# A Helical Minibinder for Ribose 5-Phosphate Isomerase B

Target, bacterial ribose 5-phosphate isomerase B: MDIYVGADHAGFELKQLLLPLLAPYGRVVDVGTHSNESVDYPDFARLVCEGVQGHENACGVLICGTGVGMSIAANRFNGIRAALCHDGGFTARLARQHNDANVLCLGSRLSTLELASASVTLFFETSFEGGRHSRRVEKLESLCE

Starting binder, 77 residues: NEKRKERRKLRRYIRIIERVIIRLIEKLERVERELEDSDDGDADAKYNRERREILIITIRGQIKTLIRYIRELEAVN

Modelled complex:
């Protein structure tokens, strides 16, 4: 699995701390940012989402101050199902099980490292349930046309 | 010199993961105490039982990650 990881300046330090926690789940592609200097979050959402769009076996992680901007930006890309997760794994598990989410969004100002680690763990270790959820995901995908 | 840089990186990762595991265990202990003090039908108890499950899954995953990096550190020579 390829895991594309991006953050703006507010998410940079959390990204650096999460990189070792992501490595066991696949090949990590860190698209930046690479410092605390001010940048524009949509640029990194684009790089991650373009990487994920091309592959069944790819996921993304996007981090900004609250995760909200990254979630909004990511969900503008066809085939991207981004989930904003602040609650230490509850939402991340359900987003995988029910929504087949392929991008995890985190907020550095809203999560501790241990809460973010729980979201990462549950996101990458939880399978999509399929069944009735598959039809709903198909309807969701038709909205992005 | 490259081996020294790699060993420093791996030791830093190990410290990060150890800190995460310790904090998760502390949270788990608090959740288990709360469950001991609550009624089974309580809405807070249902939430805390799910919280406990998530913490256990997360701790197991981070222990696997820790073991992976310890093995990588031992292999650097």

The site was largely helical. Target Leu17, Pro20, Leu21 and Leu113 offered a nonpolar surface to binder helix 1, which also touched target Glu114. Binder helix 2 ran from target Phe90 and Arg93, past target Leu122 and Thr121, to target Pro24 and Pro20.

All structures and binding outcomes here were computed, not measured in a laboratory. Each round made substitutions in the baseline, the best binder so far. Residues belong to the binder unless marked as the target's.

## Round 1

With Arg23 to Leu and Glu53 to Gln, predicted affinity came out ahead of the starting design, and both were kept. Arg23 had rested against target Glu114; leucine instead met target Leu113, a natural hydrophobic partner. Gln53 replaced a salt bridge to target Arg93 with a hydrogen bond. Packing also spread around target Pro20 and Leu21, but neither substitution could be credited alone.

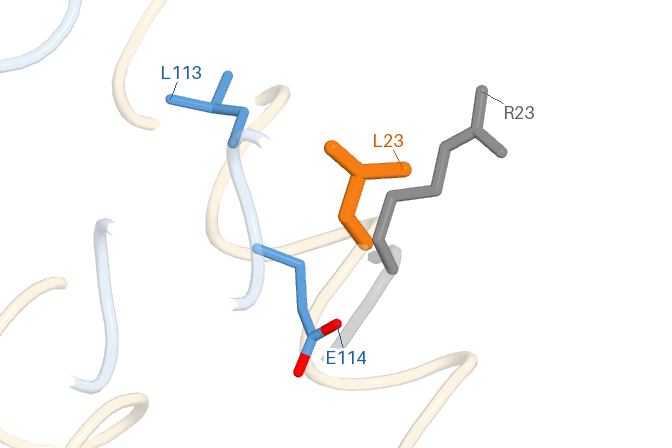
Arg23 to Leu near target Leu113 and Glu114, with the old side chain gray, the new orange and target residues blue. In every panel, a dashed line is a polar contact in that particular model; the text follows the consensus of the predictions, so the two can differ.

## Round 2

The model suggested that Val20 to Leu with Ile54 to Tyr greatly hindered recognition. No reliable binding pose emerged. Ile54 had nestled among target Gly89, Phe90, Arg93 and Leu122, where tyrosine may have been too bulky, although Leu20 could also have contributed.

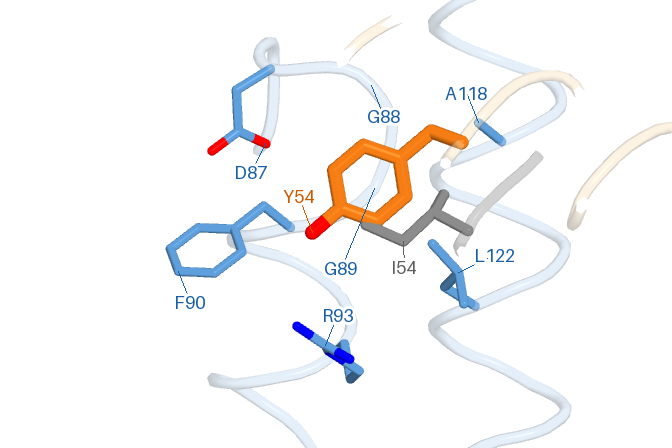
Ile54 to Tyr near target Phe90, Arg93 and Leu122.

## Round 3

Against the baseline, Glu50 to Lys with Arg68 to Lys ranked far lower for predicted binding. The binder's placement became uncertain. Arg68, beside target Pro24, changed conservatively, whereas Glu50 had paired with target Arg93, making charge reversal the likelier cause.

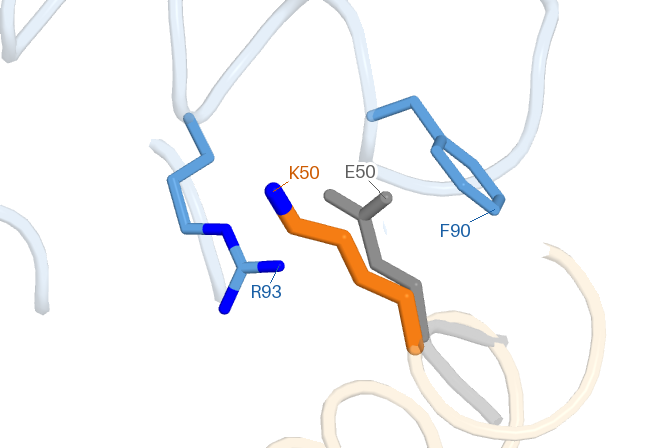
Glu50 to Lys, overlaid on the earlier pose, near target Phe90 and Arg93.

## Round 4

With Leu23 to Arg and Tyr69 to Asn, modelled affinity came out far behind the baseline. The pose was unresolved. The substitutions removed both the leucine touching target Leu113 and the ring lying on target Pro20, and either loss may have mattered.

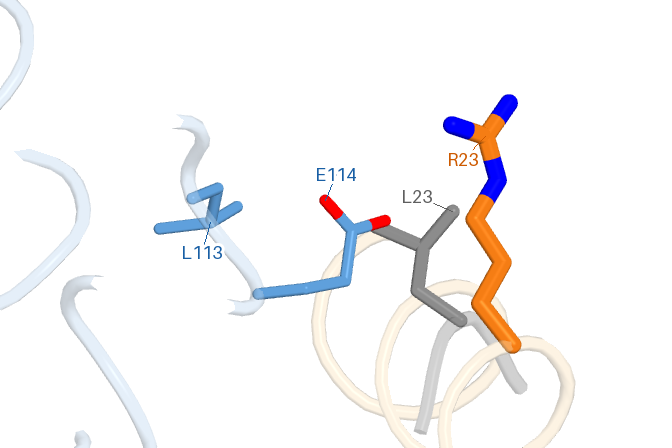
Leu23 to Arg near target Leu113 and Glu114.

## Round 5

The model suggested that Tyr47 to Val hindered recognition. Tyrosine had leaned on target Phe90, which the shorter valine only grazed, so aromatic reach probably helped here. Lys27 also lost contact with target Glu114.

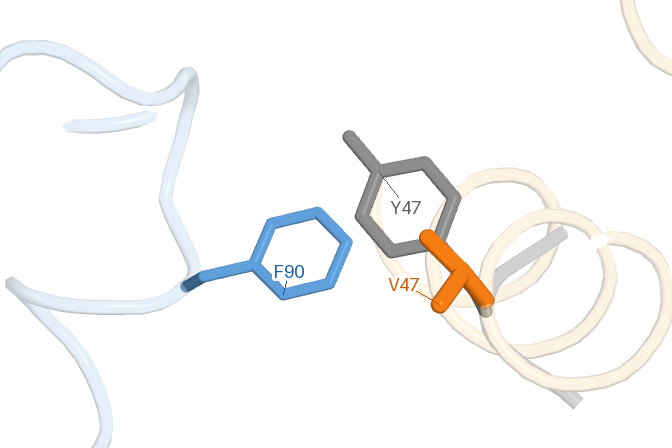
Tyr47 to Val beside target Phe90.

## Round 6

Val20 to Leu, Leu23 to Phe, Glu50 to Gln and Thr58 to Val together ranked far below the baseline for predicted binding. Without a trustworthy pose, the cause remained open. Gln50 lacked the charge that had paired with target Arg93, while Val58 removed a hydroxyl near target Ala118 and Thr121.

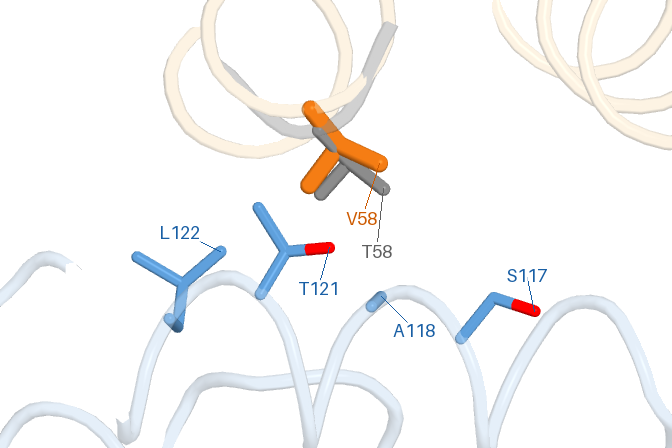
Thr58 to Val, overlaid on the earlier pose, near target Ala118 and Thr121.

## Round 7

With Glu50 to Phe alone, computed affinity fell far behind the baseline. The binder could not be placed reliably. Glutamate had both touched target Phe90 and formed a salt bridge with target Arg93. As with lysine and glutamine earlier, the missing negative charge offered a plausible explanation.

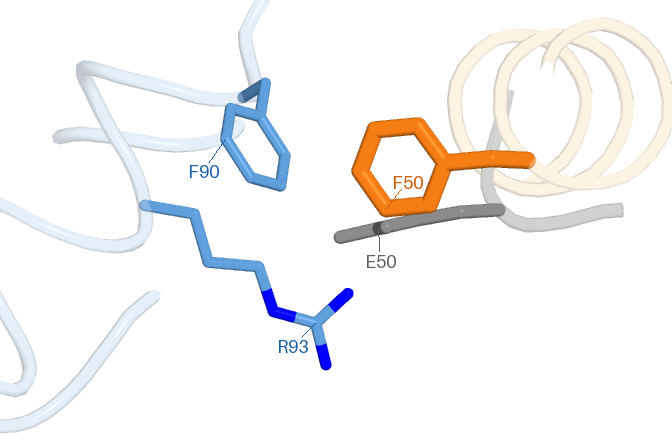
Glu50 to Phe near target Phe90 and Arg93.

## Round 8

The model suggested that Tyr69 to Ile severely hindered recognition. Tyrosine had covered target Pro20 and hydrogen-bonded to its backbone; isoleucine, shorter and lacking a hydroxyl, made no lasting contact. Arg68 gained a hydrogen bond to the backbone of target Pro24, while Gln53 lost its bond to target Arg93. Hydrophobicity alone apparently could not replace tyrosine.

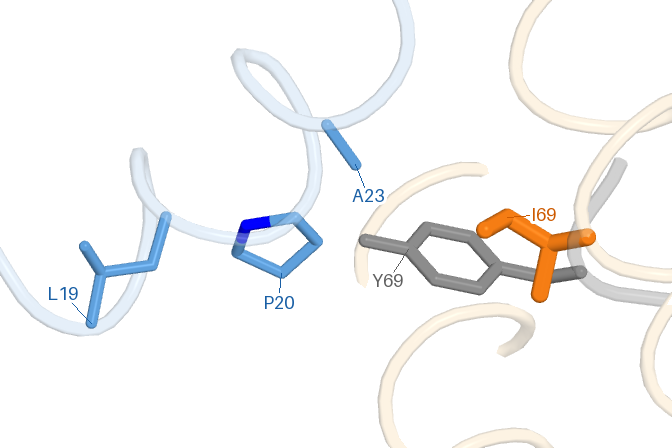
Tyr69 to Ile near target Pro20 and Ala23.

## Round 9

Ile16 to Ala ranked far below the baseline for predicted binding. No dependable pose remained. Isoleucine had spanned target Leu17 and Pro20, a nonpolar patch that a methyl group was probably too small to cover.

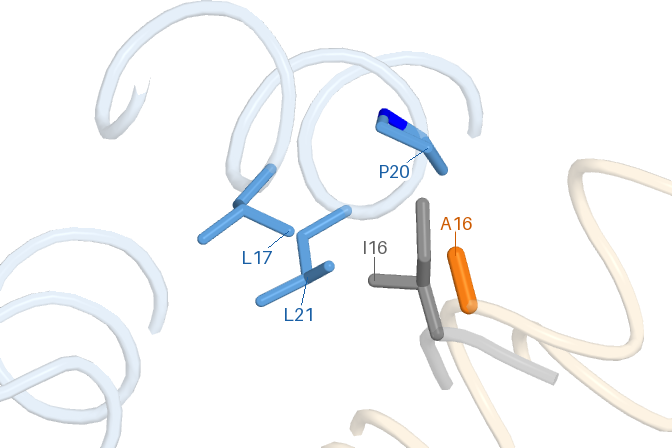
Ile16 to Ala near target Leu17, Pro20 and Leu21.

## Round 10

With Leu24 to Tyr, Gly61 to Tyr, Gln62 to Arg and Tyr69 to Ile, expected affinity came out far behind the baseline. The pose was doubtful. Larger side chains may have crowded the interface, but Ile69 had already been costly by itself.

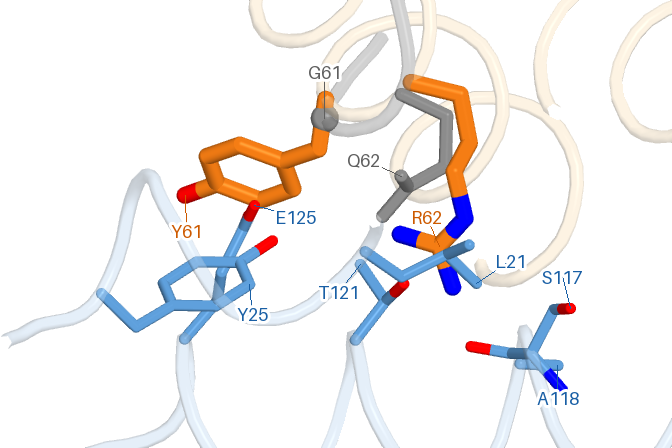
Gln62 to Arg and Gly61 to Tyr, overlaid on the earlier pose, near target Leu21, Thr121 and Glu125.

## Round 11

The model suggested that Ile17 to Val enhanced recognition, and it joined the baseline. Valine only brushed target Pro20 and Leu21, where isoleucine had packed, while Tyr69 gained contact with target Ala23. The trim may have let neighbouring residues settle more comfortably.

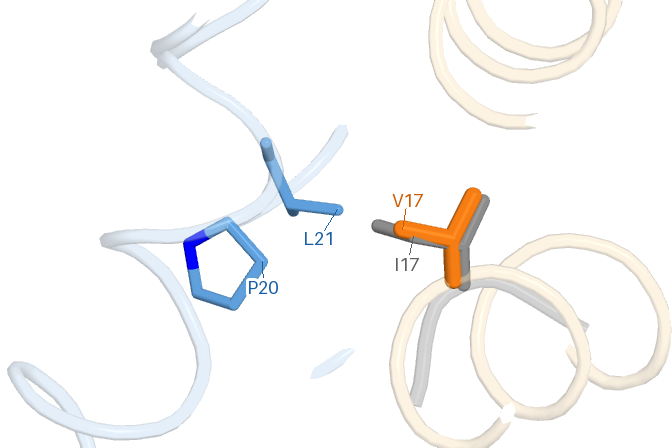
Ile17 to Val near target Pro20 and Leu21.

## Round 12

Ile16 to Leu, Arg19 to Ala, Gln53 to Met and Leu55 to Ile together ranked far below the baseline for predicted binding. Leu16 kept isoleucine's partners, but the other new residues made no persistent contact. Target Leu113 lost Arg19 and Leu23, and target Arg93 lost its interactions with Glu50, Gln53 and Ile54. These losses probably outweighed a new hydrogen bond from Arg68 to the backbone of target Ala23.

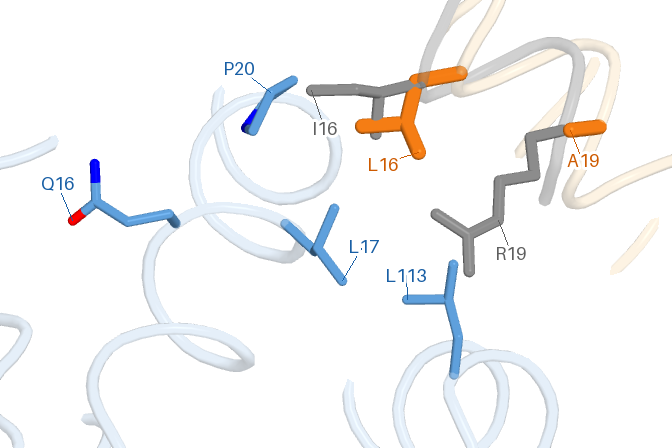
Ile16 to Leu and Arg19 to Ala near target Leu17, Pro20 and Leu113.

## Round 13

With Arg68 to Tyr, predicted affinity came out about even, and the baseline stood. Tyrosine rested on target Ala23, which arginine had scarcely reached, but this contact seemed to add little.

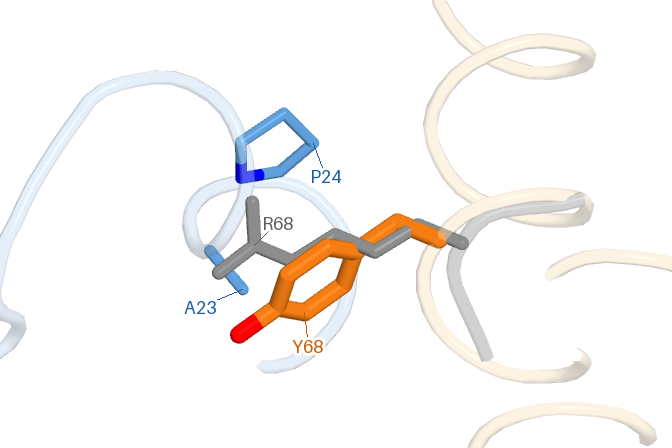
Arg68 to Tyr near target Ala23 and Pro24.

## Round 14

The model suggested that Arg7 to Lys, Val20 to Leu, Asp44 to Glu and Ile67 to Arg together greatly hindered recognition. Only position 20 consistently touched the target. Leucine kept target Leu21 and Leu113 and added target Glu114 and Ser117, yet Leu23, Lys27 and Thr58 each lost packing. Its bulk may have wedged the surfaces apart, though it was never tested alone.

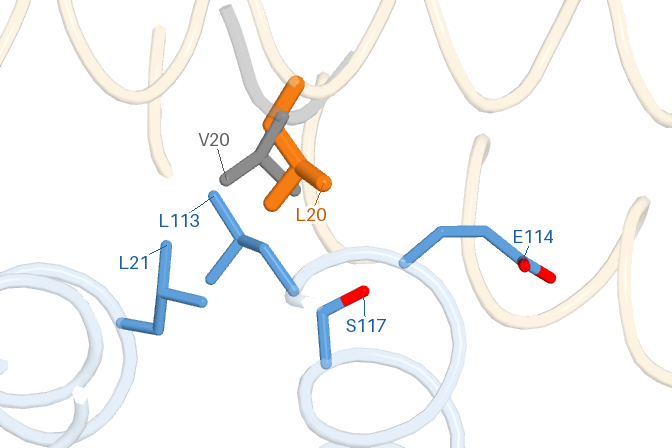
Val20 to Leu near target Leu21, Leu113, Glu114 and Ser117.

## Round 15

Gly61 to Ala, Gln62 to Ser, Thr65 to Ala and Arg68 to Tyr together ranked above the baseline for predicted binding, and all were kept. The new residues touched the target lightly at most. Gln62's hydrogen bond to target Thr121 disappeared, as did Tyr69's contact with target Ala23, while Thr58 gained target Ser117. The contacts did not explain the gain; alanine's preference for helices may have contributed.

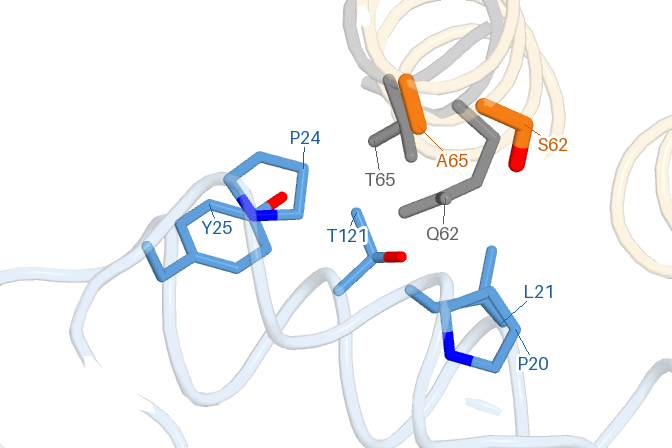
Gln62 to Ser and Thr65 to Ala near target Leu21, Pro24 and Thr121.

## Round 16

With Arg19 to Ser, Lys27 to Glu, Glu50 to Leu and Leu55 to Lys, modelled affinity came out far behind the baseline. The binder adopted a different pose, with Ser19 and Leu50 disengaged and Lys55 against target Leu115. Glu27 hydrogen-bonded to target Thr112 but lay close to the like-charged target Glu114. Repulsion there and the lost salt bridge to target Arg93 were plausible causes.

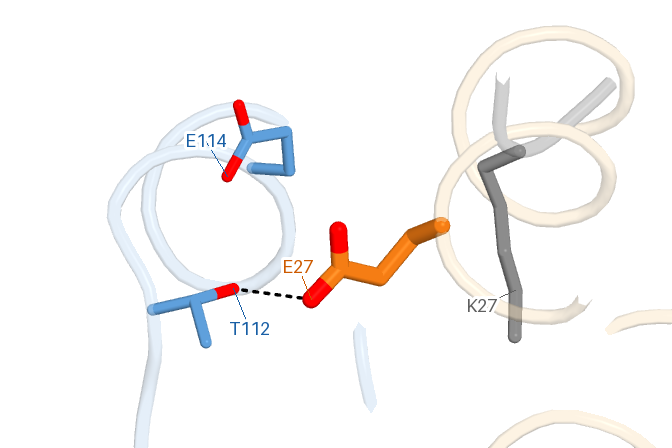
Lys27 to Glu near target Thr112 and Glu114.

## The resulting design

The best design came from round 15 and retained the substitutions of rounds 1 and 11. It ranked far above the start for predicted binding, with a confidently modelled interface.

Final binder: NEKRKERRKLRRYIRIVERVIILLIEKLERVERELEDSDDGDADAKYNRERRQILIITIRASIKALIYYIRELEAVN

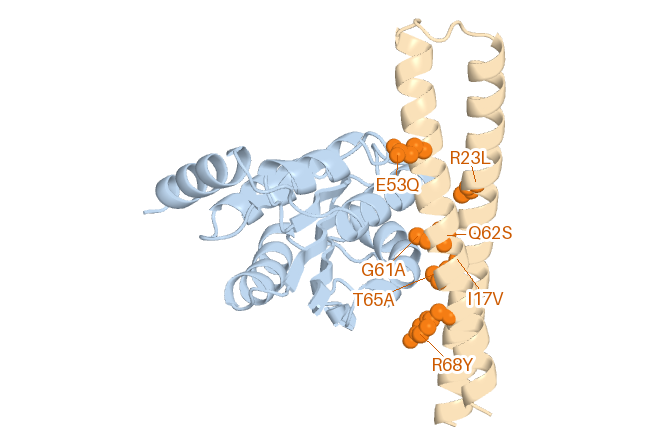
The final complex, with the target pale blue, the binder pale orange and side chains differing from the start as orange spheres.

## What the target wants

On helix 2, the predictions favored an acidic Glu50 facing target Arg93, an aromatic Tyr47 against target Phe90, and Tyr69 supplying a ring and a hydrogen bond to target Pro20. On helix 1, they favored a substantial aliphatic residue, Ile16, over target Leu17 and Pro20, beside the smaller Val17. Single substitutions supported each preference.

Combined substitutions pointed more tentatively to a compact Val20, a nonpolar Leu23, a polar Gln53, an aliphatic Ile54 and small residues at 61, 62 and 65. The predictions argued against removing the charge at 50 or shortening 16, 47 or 69, and less certainly against added bulk at 20 or 54 or an acid facing target Glu114.